Substitutions in a nanobody designed against a DUF4404 family protein

The starting design was a 125-residue nanobody, modelled against two helical stretches and the adjoining loops of a DUF4404 family protein from Pseudomonadota. All structures and binding effects described here were computed, and none was measured in a laboratory. Residues are numbered sequentially along each chain.

Target sequence: MNQTTHLIEQHVLESESRLRHIDELIERARRLRTPEIEAQLNRTRRDRDRLANELGEVRNDDPNAVQRGERVKGMLQSVGLELEKALTAIFERDEKPRPS

Starting nanobody: QVQLQESGGGLVQAGGSLRLSCAASGRISEDFIFGWFRKAPGKEREFVAAILGSSGYPYYADSVKGRFAFSRDNAKNTVYLQMNSLKPEDTAVYYCVAADLDVDPNSGGEPGGYWGQGTQVTVSS

Binder residues Ile33, Phe37, Val97 and Ala99 surrounded target Phe91, while binder Ala50 and Leu52 covered target Leu87. At the edges, binder Asp31, Asp102 and Arg45 formed salt bridges with target Arg28, Arg31 and the Glu92/Glu95 pair, respectively. Each step substituted residues in the parent, the best binder up to that point.

Step 1 combined Ile33Ser and Tyr59Pro, and computed binding fell sharply. In the parent, Ile33 of CDR1 lay against target Phe91 and Tyr59 of CDR2 against target Leu83. The variant could not be placed reliably, perhaps because both substitutions removed hydrophobic surface.

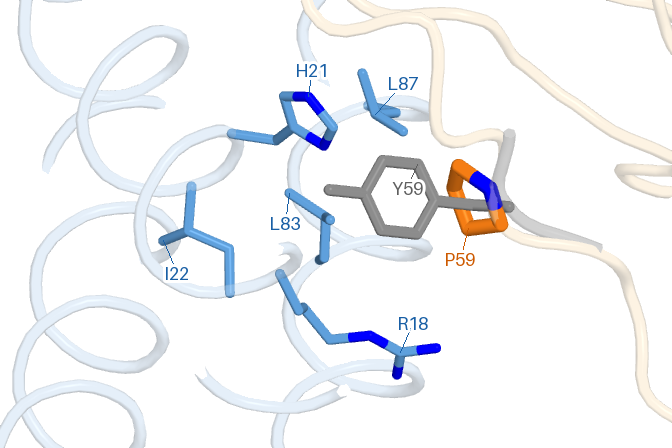
Tyr59Pro overlaid on the parent's pose near target Leu83 and Leu87, with the old side chain gray, the new one orange and target residues blue. Here and below, any dashes link polar atoms that lie close in one sampled model; the text counts only contacts that most of the models share.

Gly112Ala, in step 2, ranked far lower. This CDR3 glycine had only grazed target Ile90 and Arg93, so its contacts did not explain why the pose became uncertain. The loop may need a backbone shape that glycine adopts more easily.

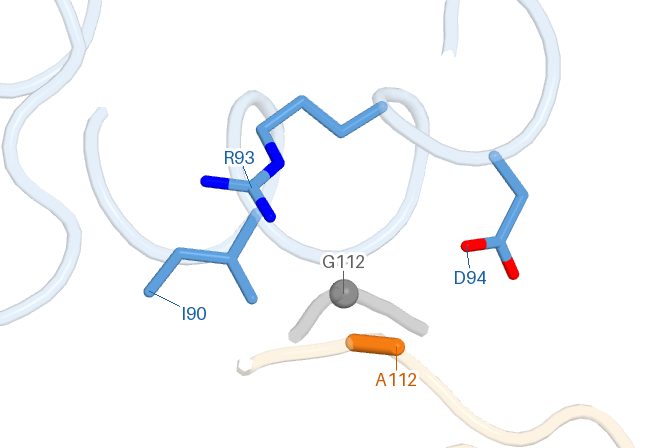
Gly112Ala beside target Ile90, Arg93 and Asp94.

Step 3 paired Asp31Glu with Ile33Leu, and the predicted effect was strongly negative. These CDR1 positions had supplied the salt bridge to target Arg28 and a contact with target Phe91. Charge and hydrophobicity were preserved, yet no dependable pose emerged, suggesting that length or branching mattered at one or both sites.

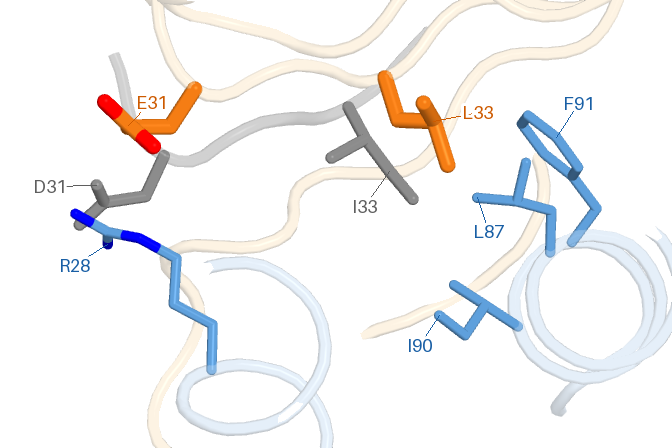
Asp31Glu and Ile33Leu with target Arg28 and Phe91.

With Asp102Arg and Pro111Asp in step 4, the nanobody was much less likely to bind, by the model. In CDR3, Asp102 had paired with target Arg31 and Pro111 had rested on target Arg93. The complex was left unresolved, possibly through repulsion between the two arginines or loss of proline's rigidity.

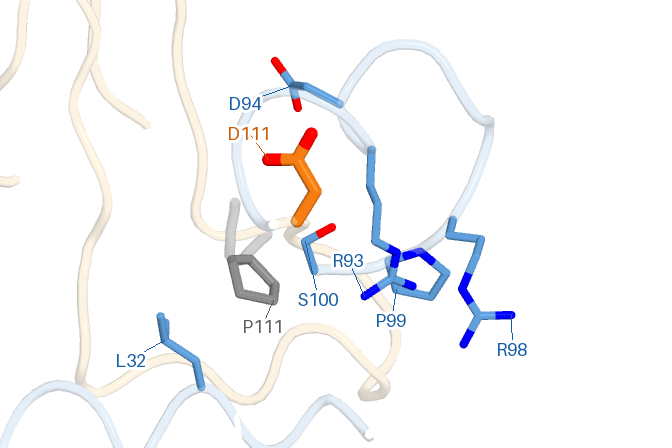
Pro111Asp near target Arg93, Asp94 and Arg98.

Leu52Phe, in step 5, was expected to hurt greatly. Leu52 of CDR2 had fitted against target Leu25 and Leu87, bridging the two helical stretches. The model found no clear placement with phenylalanine, whose ring was probably too bulky there.

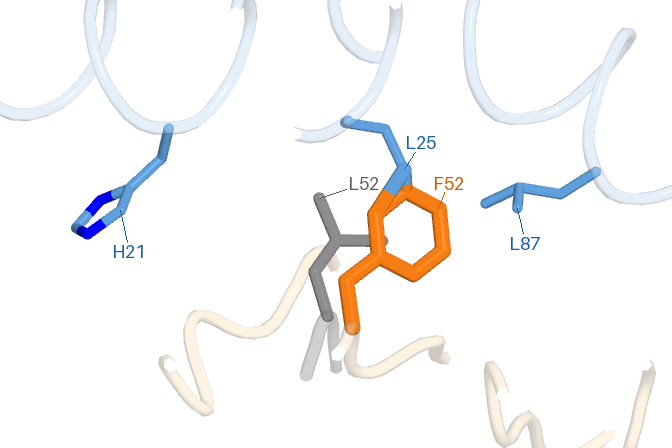
Leu52Phe among target His21, Leu25 and Leu87.

Step 6 introduced Gly35Arg and Leu101Val, and the variant ranked far below the parent, without a settled pose. Gly35 of CDR1 had brushed target Phe91, and Leu101 of CDR3 had reached target Leu25, Ala29 and Ile90. Arginine may have crowded the first site, or valine fallen short of the second.

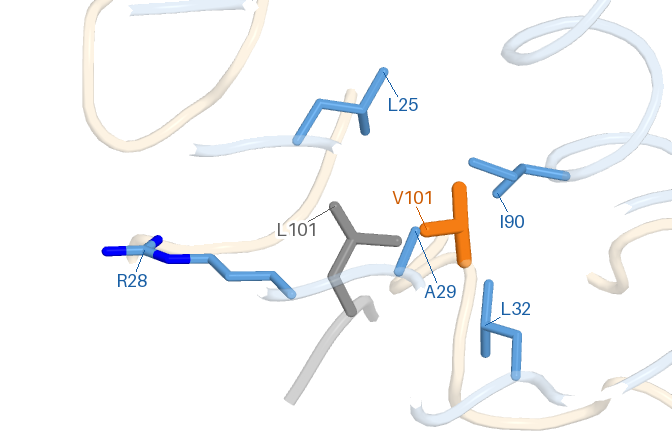
Leu101Val overlaid on the parent's pose near target Leu25, Ala29 and Ile90.

Gly56Asp and Pro111Glu, in step 7, had a large negative predicted effect and left the placement uncertain. Gly56 of CDR2 had made no lasting contact, whereas Pro111 had met target Arg93. An acid at 111 might be repelled by target Asp94 and Glu95, but neither acid was tested alone.

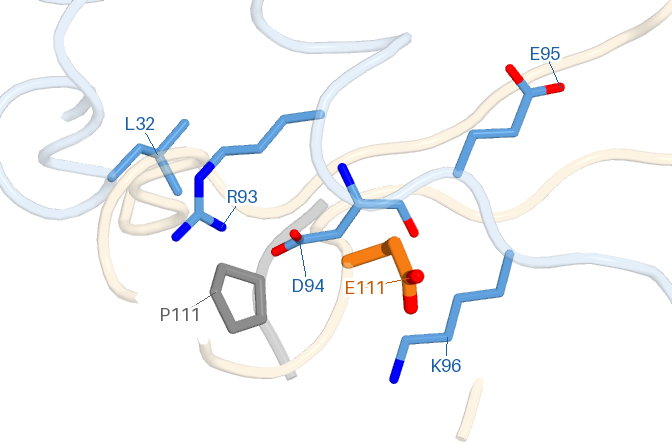
Pro111Glu overlaid on the parent's pose near target Arg93, Asp94 and Glu95.

After Glu30Tyr and Leu101Trp in step 8, computed binding went far down and no convincing complex formed. Glu30 of CDR1 had not engaged the target consistently. Tryptophan may have overfilled leucine's place beside target Leu25, Ala29 and Ile90, although the tyrosine could also have contributed.

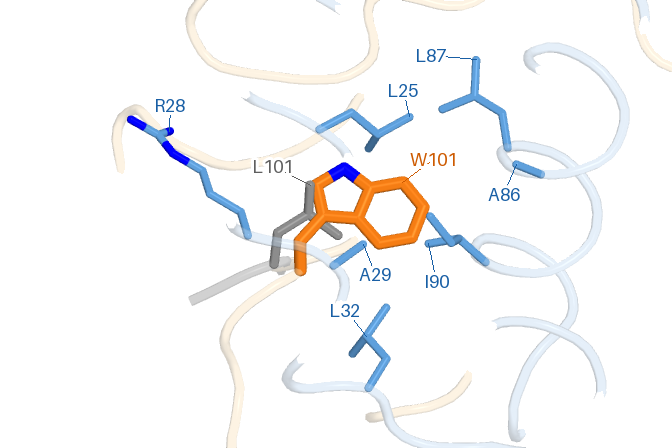
Leu101Trp overlaid on the parent's pose near target Leu25, Ala29 and Ile90.

Step 9 joined Tyr57Leu to Leu101Tyr, a pair expected to hurt substantially. It removed the CDR2 ring that lay against target His21 and again put an aromatic residue in the hydrophobic site at 101. With no trustworthy pose, the two effects could not be separated.

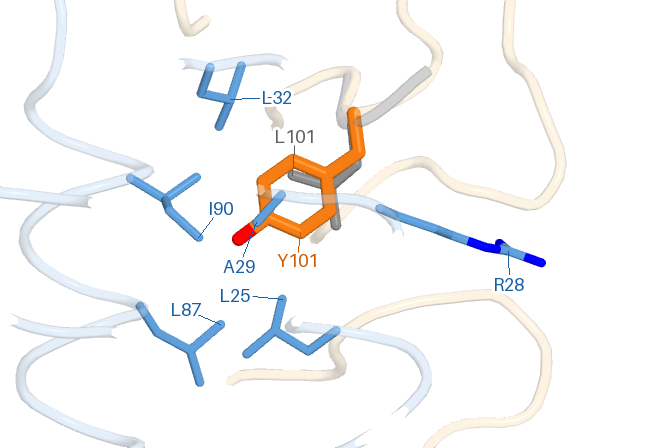
Leu101Tyr overlaid on the parent's pose near target Leu25, Ala29 and Ile90.

Gly35Ser, in step 10, made the design far less likely to bind, by the model. Even this small side chain left the pose undetermined. Glycine's light contact with target Phe91 may therefore have reflected a space that needed to stay open for the ring.

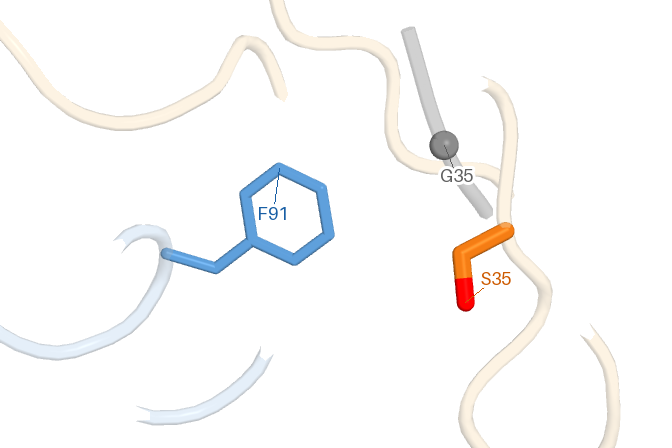
Gly35Ser next to target Phe91.

Step 11 made the substitution Gly113Asn, and computed binding went up. Glycine at this CDR3 position had only skimmed target Ile90 and Phe91. Asparagine lay against target Phe91 and Arg93 and hydrogen-bonded to the backbone of both. Its amide probably suited the backbone groups exposed where the helix gives way to a loop.

Elsewhere, the backbones of binder Glu30 and Asp100 gained hydrogen bonds to target Arg28 and Arg93, respectively. Binder Pro105 reached target Leu32, while binder Asp31 lost its close packing with target Arg28. This variant became the parent.

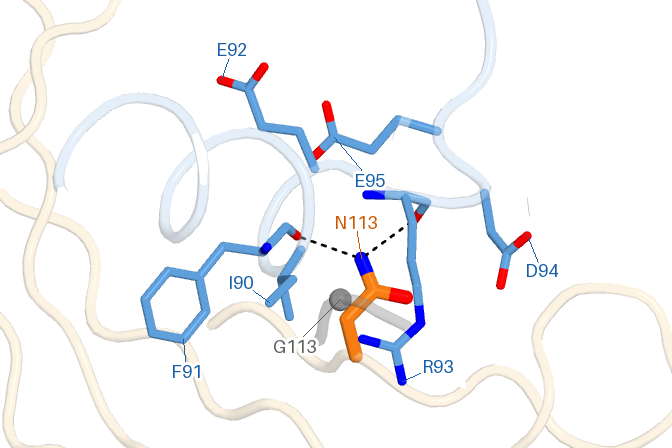
Gly113Asn with target Phe91, Glu92 and Arg93.

Asp100Ser with Leu101Glu, in step 12, ranked lower. Ser100 lost the backbone hydrogen bond to target Arg93, and Glu101 met target Arg31 and Leu32 instead of Arg28 and Ile90. Binder Asp102 lost its salt bridge, and the new contacts of binder Glu30 and Pro105 disappeared. Hydrogen bonds gained from binder Tyr59 to target Arg18 and from binder Asn113 to target Ile90 apparently did not compensate.

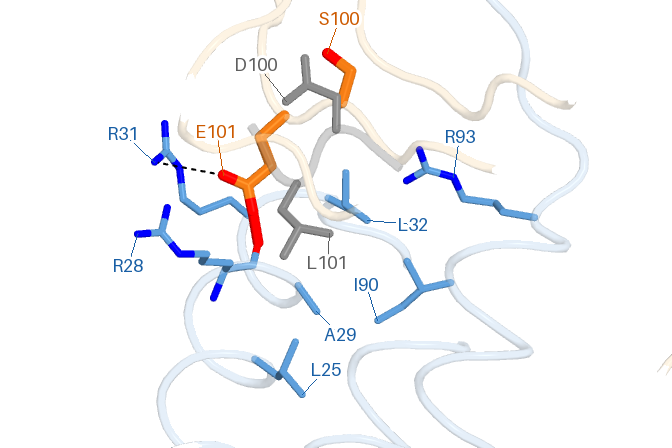
Asp100Ser and Leu101Glu near target Arg28, Arg31, Leu32 and Arg93.

Step 13 tried Tyr57Phe and Pro111Val, which left computed binding about level. Phe57 touched target His21 more lightly than tyrosine had, while binder Tyr59 moved against that histidine. Valine grazed target Asp94, as proline did in this parent. Binder Gly112 lost a backbone hydrogen bond to target Arg93, and binder Pro105 lost contact with target Thr34 and Arg93. Neither replaced side chain appeared essential, but the parent was kept.

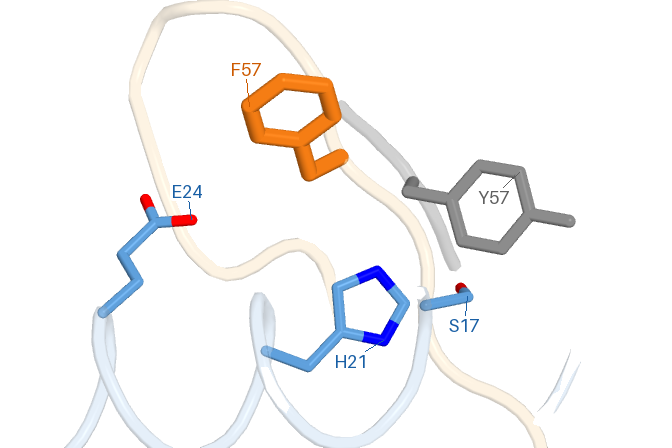
Tyr57Phe near target Ser17, His21 and Glu24.

For Ser55Gly and Tyr57Pro in step 14, the predicted effect was positive. Position 55 gave up a faint contact with target His21, and position 57 exchanged ring packing for a backbone hydrogen bond to that residue. The backbones of binder Asp31 and Leu52 gained hydrogen bonds to target Arg28, and binder Tyr59 gained one to target Glu84. The Asp31 salt bridge was lost, as was the contact of binder Pro105 with target Arg93.

A flexible glycine near a rigid proline may have reshaped CDR2, though neither could be credited alone. Both joined Asn113 in the new parent.

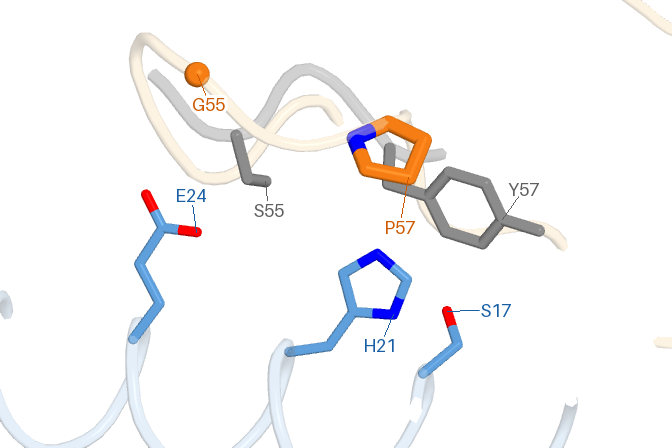
Ser55Gly and Tyr57Pro near target Ser17, His21 and Glu24.

Step 15 combined Gly35Leu and Tyr59Met, and the design ranked far lower, with no reliable placement. Tyr59 had come to touch target Arg18, His21, Leu83 and Glu84, hydrogen-bonding to Glu84 and the Gly80 backbone. Methionine lacked its ring and hydroxyl, but crowding of target Phe91 by Leu35 could also have explained the result.

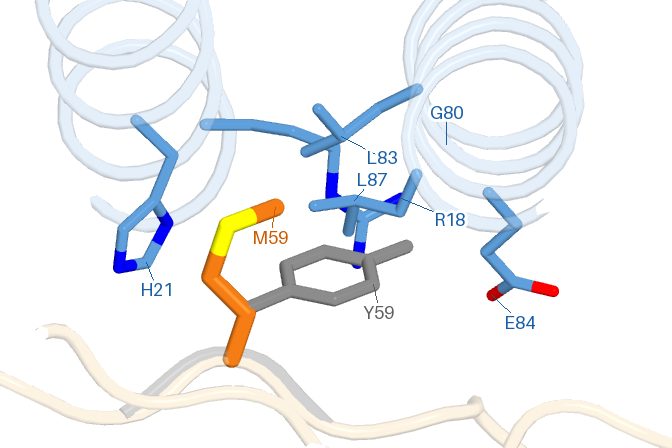
Tyr59Met overlaid on the parent's pose near target Arg18, Gly80, Leu83 and Glu84.

Tyr59Leu and Leu101Ala, in step 16, were expected to hurt considerably. Leu59 touched target Leu25, Leu83 and Glu84 but lost Arg18, His21 and both hydrogen bonds. Ala101 still met target Arg28, as leucine had. Binder Glu30 and Leu52 lost their backbone bonds to that arginine, and Leu52 shifted from target His21 to Leu25. The contacts pointed toward the missing tyrosine, without isolating it.

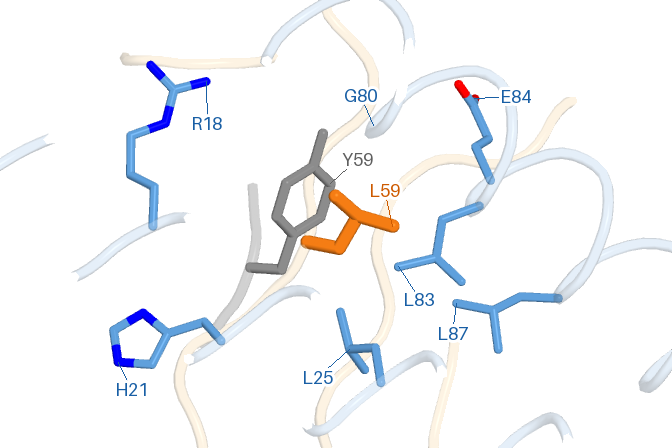
Tyr59Leu among target Arg18, His21, Leu25, Leu83 and Glu84.

The best design overall came from step 14 and carried Ser55Gly, Tyr57Pro and Gly113Asn. It ranked far higher than the start, and its predicted interface was moderately confident.

Final nanobody: QVQLQESGGGLVQAGGSLRLSCAASGRISEDFIFGWFRKAPGKEREFVAAILGSGGPPYYADSVKGRFAFSRDNAKNTVYLQMNSLKPEDTAVYYCVAADLDVDPNSGGEPGNYWGQGTQVTVSS

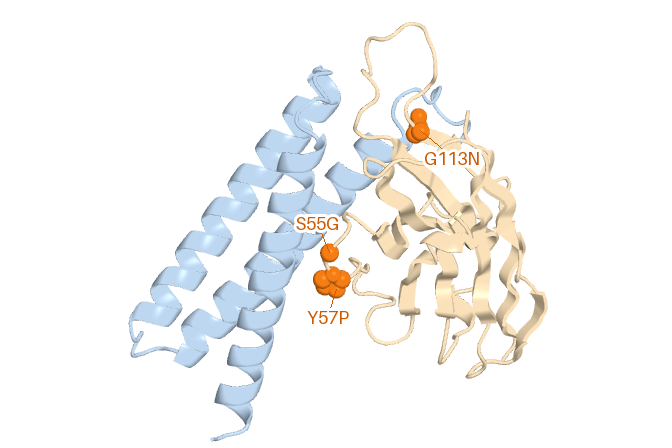
The whole final complex, with the target pale blue, the binder pale orange and the side chains at substituted positions 55, 57 and 113 as orange spheres.

The predictions favored a hydrophobic cradle for target Phe91, made by binder Ile33, Phe37, Val97, Ala99 and Trp115, with glycine leaving room at 35. Binder Phe47 and Ala50 covered target Leu87. Around this core, the model preferred asparagine at 113 to bond with the target backbone, and Gly55 with Pro57 near target His21. Binder Tyr59 offered both a ring and a hydroxyl to the helical surface. Backbone bonds to target Arg28 and Arg93, and salt bridges from binder Arg45, Asp62, Lys65 and Asp102, completed the rim.

The clearest things to avoid, by these predictions, were side chains at binder positions 35 and 112 and phenylalanine in place of Leu52. Replacing Ile33, Tyr59 or Leu101, or placing an acid at 111, also accompanied lower computed binding every time, though always alongside a second substitution.